# Redesigning a minibinder against a DUF177 protein

The target was a DUF177 domain-containing protein from Chromatiales.

Target sequence: MLTFPRTAQADPAEIESVFKEELAAMAPDELPLQRGMAHGSVADGERLSAMVIRADIDADHVRIRAGLFFSSVVAGCACHNDPTPMAEEAEYCEASFEIERPGGSTVVRLLD

Starting minibinder: SPSRYYIVAEMAKIIREFAEIVKLFPMRPEQIFNILRKRFRRGGLEDVEIDEEELEELAEEMAEKRGELSDERIEEYAERLAKR

Folding the sequences together gives this model.
């Protein structure tokens, strides 16, 4: 179950920074990065960054549209007769985070 | 309504933040343009007319230089973007 308990309880002035901190602490597997990948074969969320594009806050929800920046691995190194590095690609997707207040239960949806 | 000084300062902060991301995640100009245009639609900037030709120029330079823009250059773009 995906939760953002700190974000759900943050003051409006701090919500963006709290969201980014909470997201950064989250295990990448909790996010739909594999489905949001456009270039590589395997998503790698180890160096995930986010930009809050929009935040809408009311008494019951925090709704965040975020740009998610991550890397993927392209399985092309073996195809080039180089046994060493897997090629990395920059990936970007946008997602909405509908965070219920005050508990932080969250639905994430990929956006086009 | 926000002052021009506030508008320009806020835009510069946004450009700087995004430039740091681009240093880590190289992006195409059209992606940079679209993300920034959407980001400039909130936070007291909703009613500010954005010079889209300047935004396109910023996006191209940010992509080419992989986010390595000087503070001075960022301020120049912020001033130009908030025209009209």
């Amino acid at each position: 179950m995906l939760t953002f308990p700190r974000t759900a309880q943050a003051d409006p002035a701090e919500i963006e920074s709290v969201f980014k901190e909470e997201l950064a602490a989250m295990a990448p597997d909790e996010l739909p990065l594999q489905r949001g990948m456009a270039h590589g074969s395997v998503a790698d969320g180890e160096r995930l960054s986010a930009m809050v594009i929009r935040a809408d806050i009311d008494a019951d929800h925090v709704r965040i549209r975020a740009g998610l920046f991550f890397s993927s691995v392209v399985a092309g190194c073996a195809c080039h007769n180089d046994p060493t590095p897997m090629a990395e690609e920059a990936e970007y997707c946008e997602a909405s985070f509908e965070i219920e207040r005050p508990g932080g239960s969250t639905v994430v949806r990929l956006l086009d | 309504s926000p002052s021009r000084y506030y508008i320009v300062a806020e835009m510069a902060k946004i450009i700087r933040e995004f430039a740091e991301i681009v240093k880590l995640f190289p992006m195409r100009p059209e992606q940079i343009f679209n993300i920034l245009r959407k980001r400039f639609r909130r936070g007291g900037l909703e009613d500010v007319e954005i010079d889209e030709e300047e935004l396109e120029e910023l996006a191209e330079e940010m992509a080419e230089k992989r986010g390595e823009l000087s503070d001075e250059r960022i301020e120049e773009y912020a001033e130009r973007l908030a025209k009209r």

All structures and effects on binding described here were computed, and none has been checked by experiment.

1. The binder replacement p.Glu17Met ranked worse than the starting design, which remained the incumbent. Glu17, on the binder's first helix, had formed a salt bridge with target Lys20. Methionine is uncharged and cannot make that pair, a plausible reason for the drop, but the variant could not be placed reliably on the target, so its contacts were unknown.

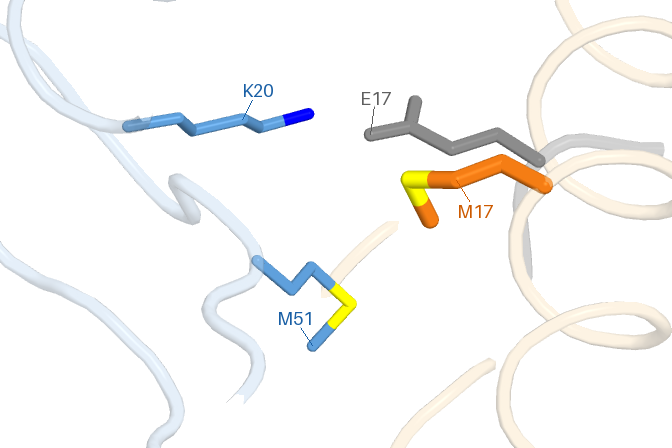
The p.Glu17Met site, with the old side chain in gray, the new one in orange, and target Lys20 and Met51 in blue. Dashes in these pictures mark polar contacts in a single prediction; the description keeps to bonds found in a majority of the models.

2. With p.Phe25His/p.Arg42Ala, computed binding rose sharply, and the variant became the incumbent. Like the phenylalanine before it, His25 in the binder's loop lay against target Phe69 and Phe70, but it also made hydrogen bonds to target Ser49 and the backbone of Arg47. On the second helix, Ala42 kept contact with target Arg54 while giving up arginine's other interactions, including a salt bridge to target Glu16. Both the new hydrogen bonds and the removal of a positive charge beside Arg54 may have helped; this variant could not separate them.

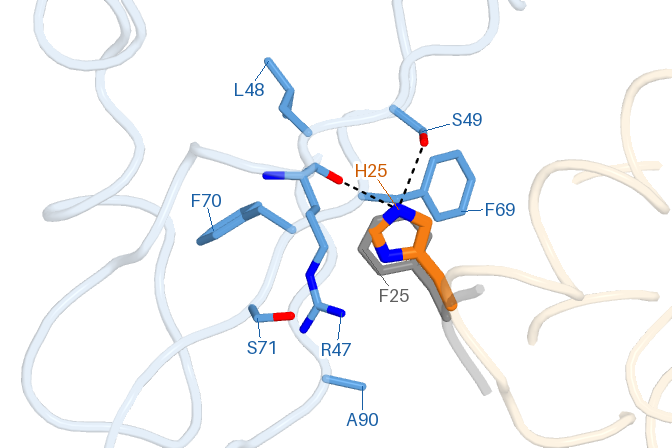
The p.Phe25His site with target Arg47, Ser49, Phe69 and Phe70.

3. The pair p.Phe18Gln/p.Ile35Leu ranked far worse than the incumbent. Binder Phe18, on the first helix, had rested against target Met51 and Phe69, and binder Ile35, on the second, against target Phe69 and Tyr92. No trustworthy pose emerged for the variant. A polar glutamine probably suited this hydrophobic patch poorly, though leucine's different branching could also have mattered.

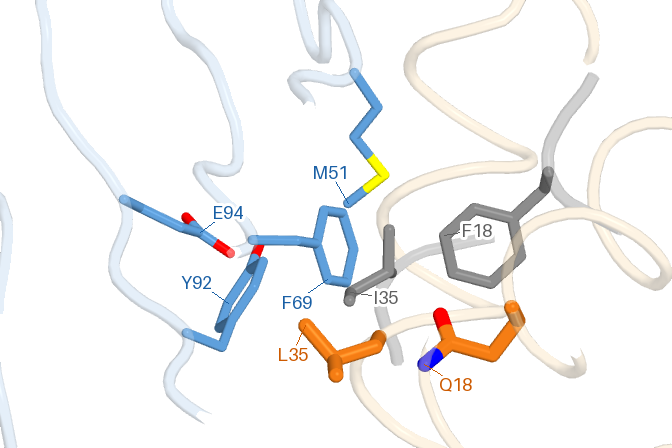
The p.Phe18Gln/p.Ile35Leu sites with target Met51, Phe69, Tyr92 and Glu94.

4. Computed binding went down with the reversion p.His25Phe. Phenylalanine still touched target Arg47, Ser49, Phe69 and Phe70, but its ring could not make histidine's hydrogen bonds. This suggested that those bonds were useful and that His25 had supplied at least part of the gain in variant 2.

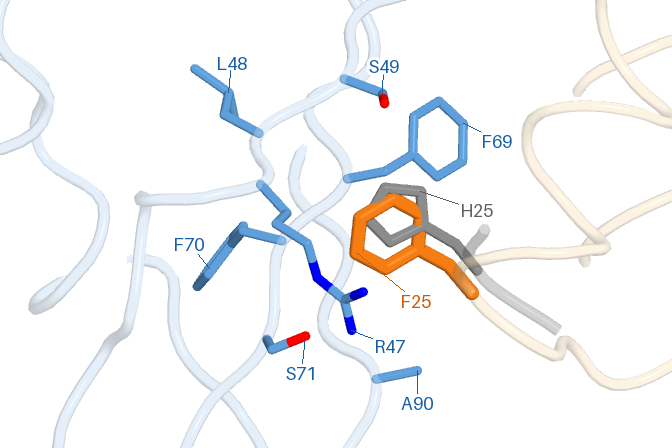
The p.His25Phe site with target Arg47, Ser49, Phe69 and Phe70.

5. Next came p.Glu17Trp/p.Phe18Tyr, which ranked far worse. Its position on the target was too uncertain to read contacts from. Tryptophan removed the charge that had paired with target Lys20, while tyrosine added a hydroxyl to a ring that had faced the nonpolar target residues Met51 and Phe69. Either change, or their combined bulk, could have been responsible.

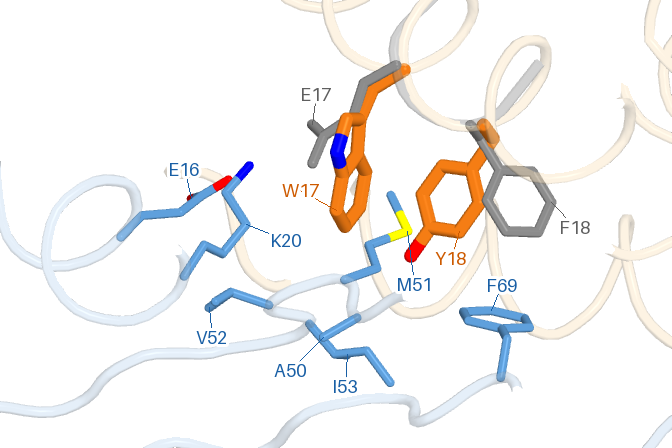
The p.Glu17Trp/p.Phe18Tyr variant laid onto the earlier design's pose, with target Lys20, Met51 and Phe69.

6. Combining p.His25Leu/p.Ile35Tyr lowered computed binding. Binder Leu25 stayed against target Phe69 and Phe70 without histidine's hydrogen bonds, and Tyr35 reached target Met51 as well as Phe69 and Tyr92. Elsewhere, binder Arg28 gained a salt bridge to target Glu89, but binder Arg39 lost a hydrogen bond to the backbone of target Val52. The added contacts apparently did not make up for the losses, though neither replacement could be blamed alone.

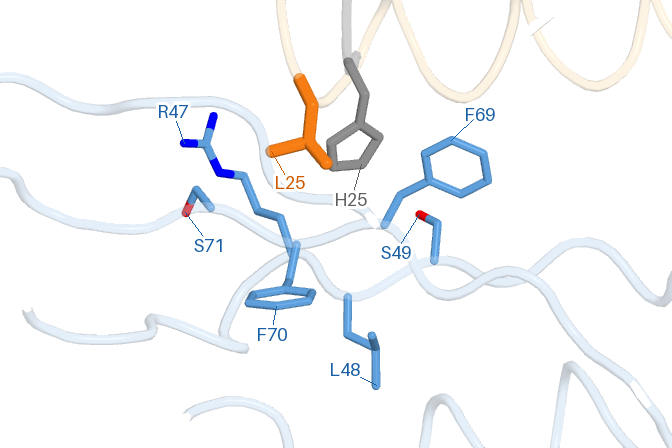
The p.His25Leu site with target Arg47, Ser49, Phe69 and Phe70.

7. The variant p.His25Phe/p.Arg39Ile ranked better and took over as the incumbent. On the binder's second helix, Arg39 had lain across target Met51 and Ile53 while bonding to Glu16 and the Val52 backbone. Ile39 kept only the nonpolar contacts. Binder Lys13 now paired with target Glu16, and binder Lys38 lost both a salt bridge to target Glu94 and a close approach to the like-charged Arg65. Since p.His25Phe alone had ranked worse, the credit pointed to Ile39, whose compact hydrophobic side chain probably suited Met51 and Ile53 better than a long, charged one.

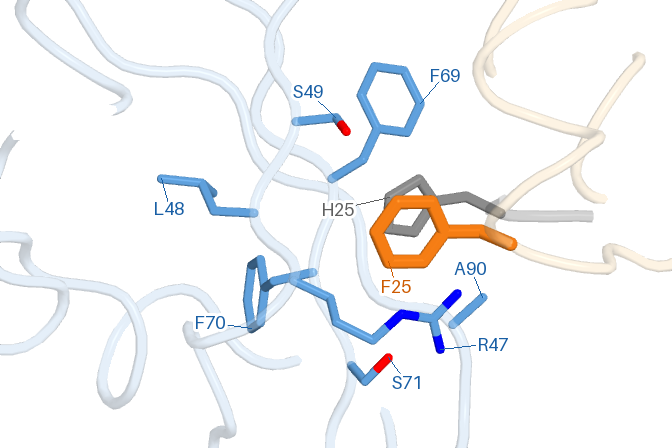
The p.His25Phe site beside target Arg47, Ser49, Phe69 and Phe70.

8. Computed binding fell steeply with p.Glu17Leu/p.Gly43Leu. Binder Leu17 still touched target Met51 but lost the salt bridge to Lys20. In the loop after the second helix, Leu43 settled against target Ile53, which glycine had only grazed. The lost charge pair fitted the earlier results at position 17, although replacing a flexible glycine might also have strained the loop.

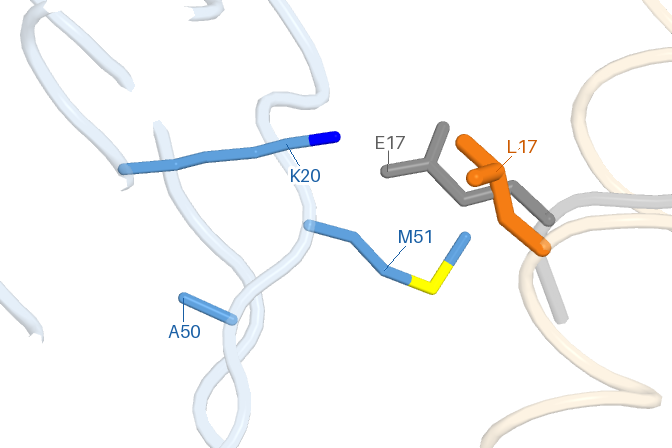
The p.Glu17Leu site with target Lys20, Ala50 and Met51.

9. A single replacement, p.Ile21Lys, raised computed binding and was carried forward. Ile21, on the binder's first helix, had contacted target Met51 and Phe69. Lysine preserved both contacts and added hydrogen bonds to target Ser49 and the backbone of Ala50. It likely suited the spot because its hydrocarbon stem could cover the hydrophobic patch while its amino group reached the polar rim.

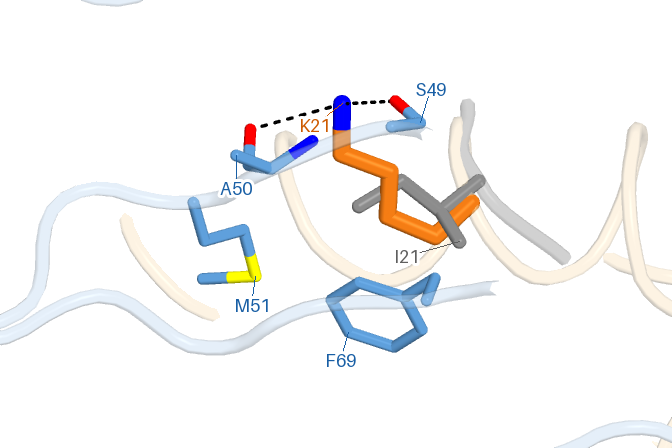
The p.Ile21Lys site with target Ser49, Ala50, Met51 and Phe69.

10. With p.Lys21Gln/p.Ala42Ser, the ranking was about the same, so the incumbent stayed. Binder Gln21 kept the hydrogen bond to target Ser49 and the contacts with Met51 and Phe69, but no longer reached Ala50. Binder Ser42 added a hydrogen bond to target Glu94, while the salt bridge from binder Glu17 to target Lys20 disappeared. The gains and losses may have offset each other.

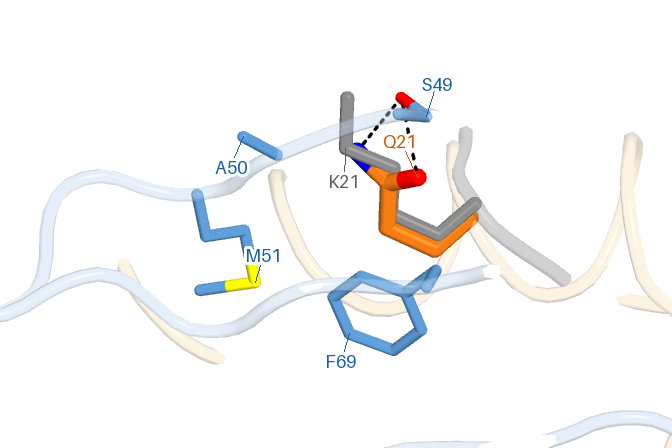
The p.Lys21Gln site with target Ser49, Ala50, Met51 and Phe69.

11. The replacement p.Leu24Lys left computed binding essentially unchanged and was not kept. At this position, at the end of the first helix, the binder's backbone already made a hydrogen bond to target Arg47. Lysine retained it, lay against Arg47 and bonded to that residue's backbone too. The extra contacts brought no evident benefit, perhaps because they put two positive side chains close together.

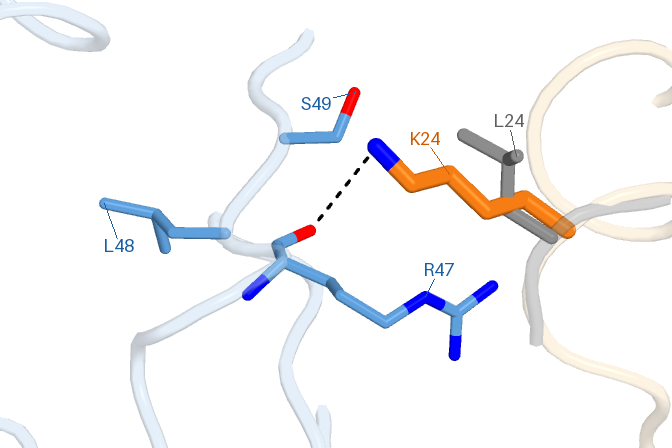
The p.Leu24Lys site with target Arg47, Leu48 and Ser49.

12. The variant carrying p.Ala42Ile ranked worse. Binder Ala42 had touched target Arg65, and isoleucine reached target Ile53 as well. Elsewhere, binder Ile14 gained contact with target Met51, but the salt bridge between binder Arg28 and target Glu89 was lost. The bulkier, branched side chain may have nudged the binder out of its preferred seating.

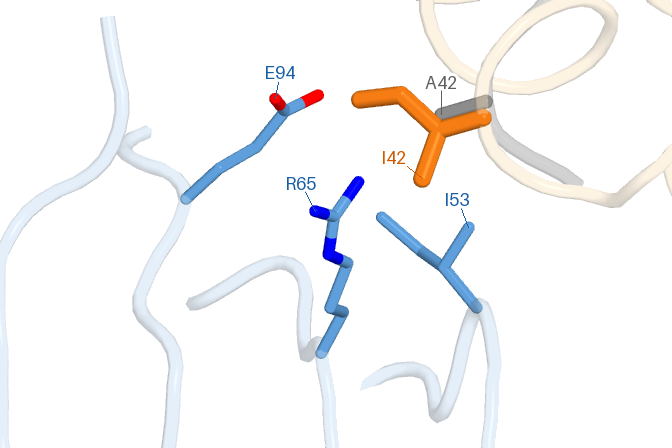
The p.Ala42Ile site with target Ile53, Arg65 and Glu94.

13. For p.Lys13Tyr/p.Ile14Leu, computed binding held about level, and the incumbent remained. Both original residues, on the binder's first helix, had made only glancing contact with the target. Tyr13 formed hydrogen bonds to target Glu16 and the Val52 backbone, and Leu14 met target Ile53. Possibly balancing this, binder Phe18 lost contact with target Met51, and binder Lys38 lost its hydrogen bond to the backbone of target Asp112.

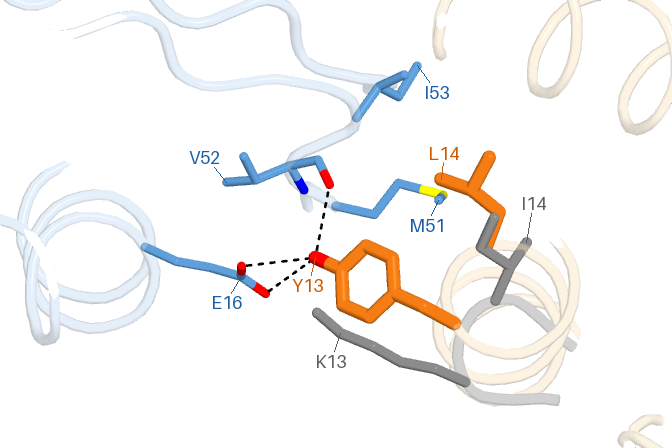
The p.Lys13Tyr/p.Ile14Leu sites with target Glu16, Met51, Val52 and Ile53.

14. On its own, p.Lys13Tyr also ranked alongside the incumbent and was set aside. Tyrosine again turned a marginal contact with target Glu16 into a hydrogen bond, this time without bonding to Val52. At the edge of an interface such bonds compete with water, which could explain why this one counted for little.

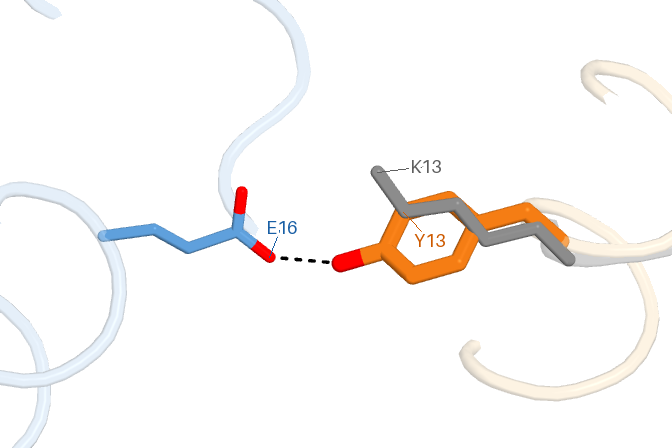
The p.Lys13Tyr site with target Glu16.

15. The pair p.Ile14Leu/p.Gly43Ala made no appreciable difference to the ranking and was not adopted. Binder Leu14 came into fuller contact with target Met51, while Ala43, like glycine, only brushed target Ile53 and Arg54. Binder Lys13 gained a salt bridge to target Glu16 as binder Glu17 lost its own to target Lys20. Glycine therefore seemed dispensable at position 43, at least when exchanged for something small.

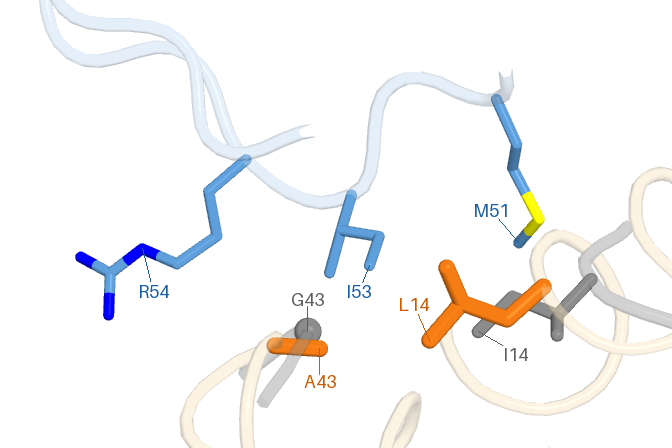
The p.Ile14Leu/p.Gly43Ala sites with target Met51, Ile53 and Arg54.

16. Computed binding dropped with p.Phe25Trp. The larger ring kept contact with target Arg47, Phe69 and Phe70 and exchanged Ser49 for Ser71. Nearby, binder Leu24 lost its backbone hydrogen bond to target Arg47, and binder Arg28 its salt bridge to target Glu89. Tryptophan was probably too large to fit without disturbing its neighbors.

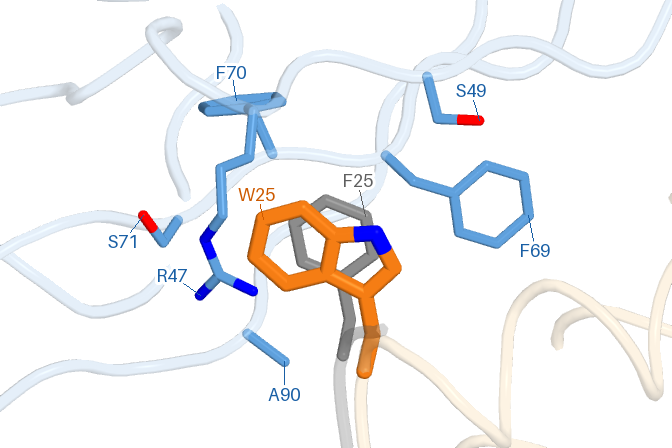
The p.Phe25Trp site with target Arg47, Ser49, Phe69, Phe70 and Ser71.

The best design overall was variant 9, which carried p.Ile21Lys/p.Arg39Ile/p.Arg42Ala relative to the start, position 25 having returned to phenylalanine. It ranked far better than the starting design, and its interface was predicted with confidence.

Final sequence: SPSRYYIVAEMAKIIREFAEKVKLFPMRPEQIFNILRKIFRAGGLEDVEIDEEELEELAEEMAEKRGELSDERIEEYAERLAKR

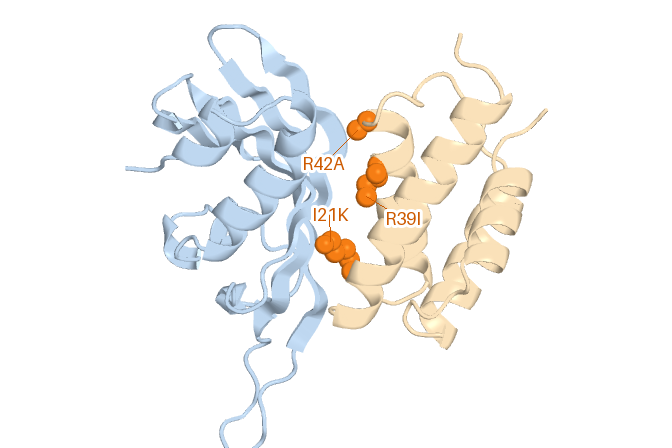
The whole final complex, with the target in pale blue, the binder in pale orange and the side chains that differ from the start as orange spheres.

Against this target, the predictions favored a binder that covered the hydrophobic surface formed by Met51, Ile53, Phe69, Phe70 and Tyr92. Binder Phe18, Phe25, Met27, Ile35 and Ile39 did that job, with isoleucine preferred to arginine at position 39. Where that surface met target Ser49, the favored side chains could both pack and form hydrogen bonds: lysine at binder position 21, possibly glutamine too, and a modest ring at 25. Histidine outranked phenylalanine there in a direct comparison, though it was never tried together with Ile39 or Lys21.

Around the rim, the predictions favored a small residue at binder position 42 and glutamate at 17, near target Lys20. Every variant that replaced Glu17 ranked lower, although its salt bridge sometimes vanished without a net cost. The changes to avoid were tryptophan at 25, bulk at 42 and, on the evidence of paired replacements only, departures from Phe18 and Ile35. Extra contacts at binder positions 13, 14 and 24 left predicted binding about where it was.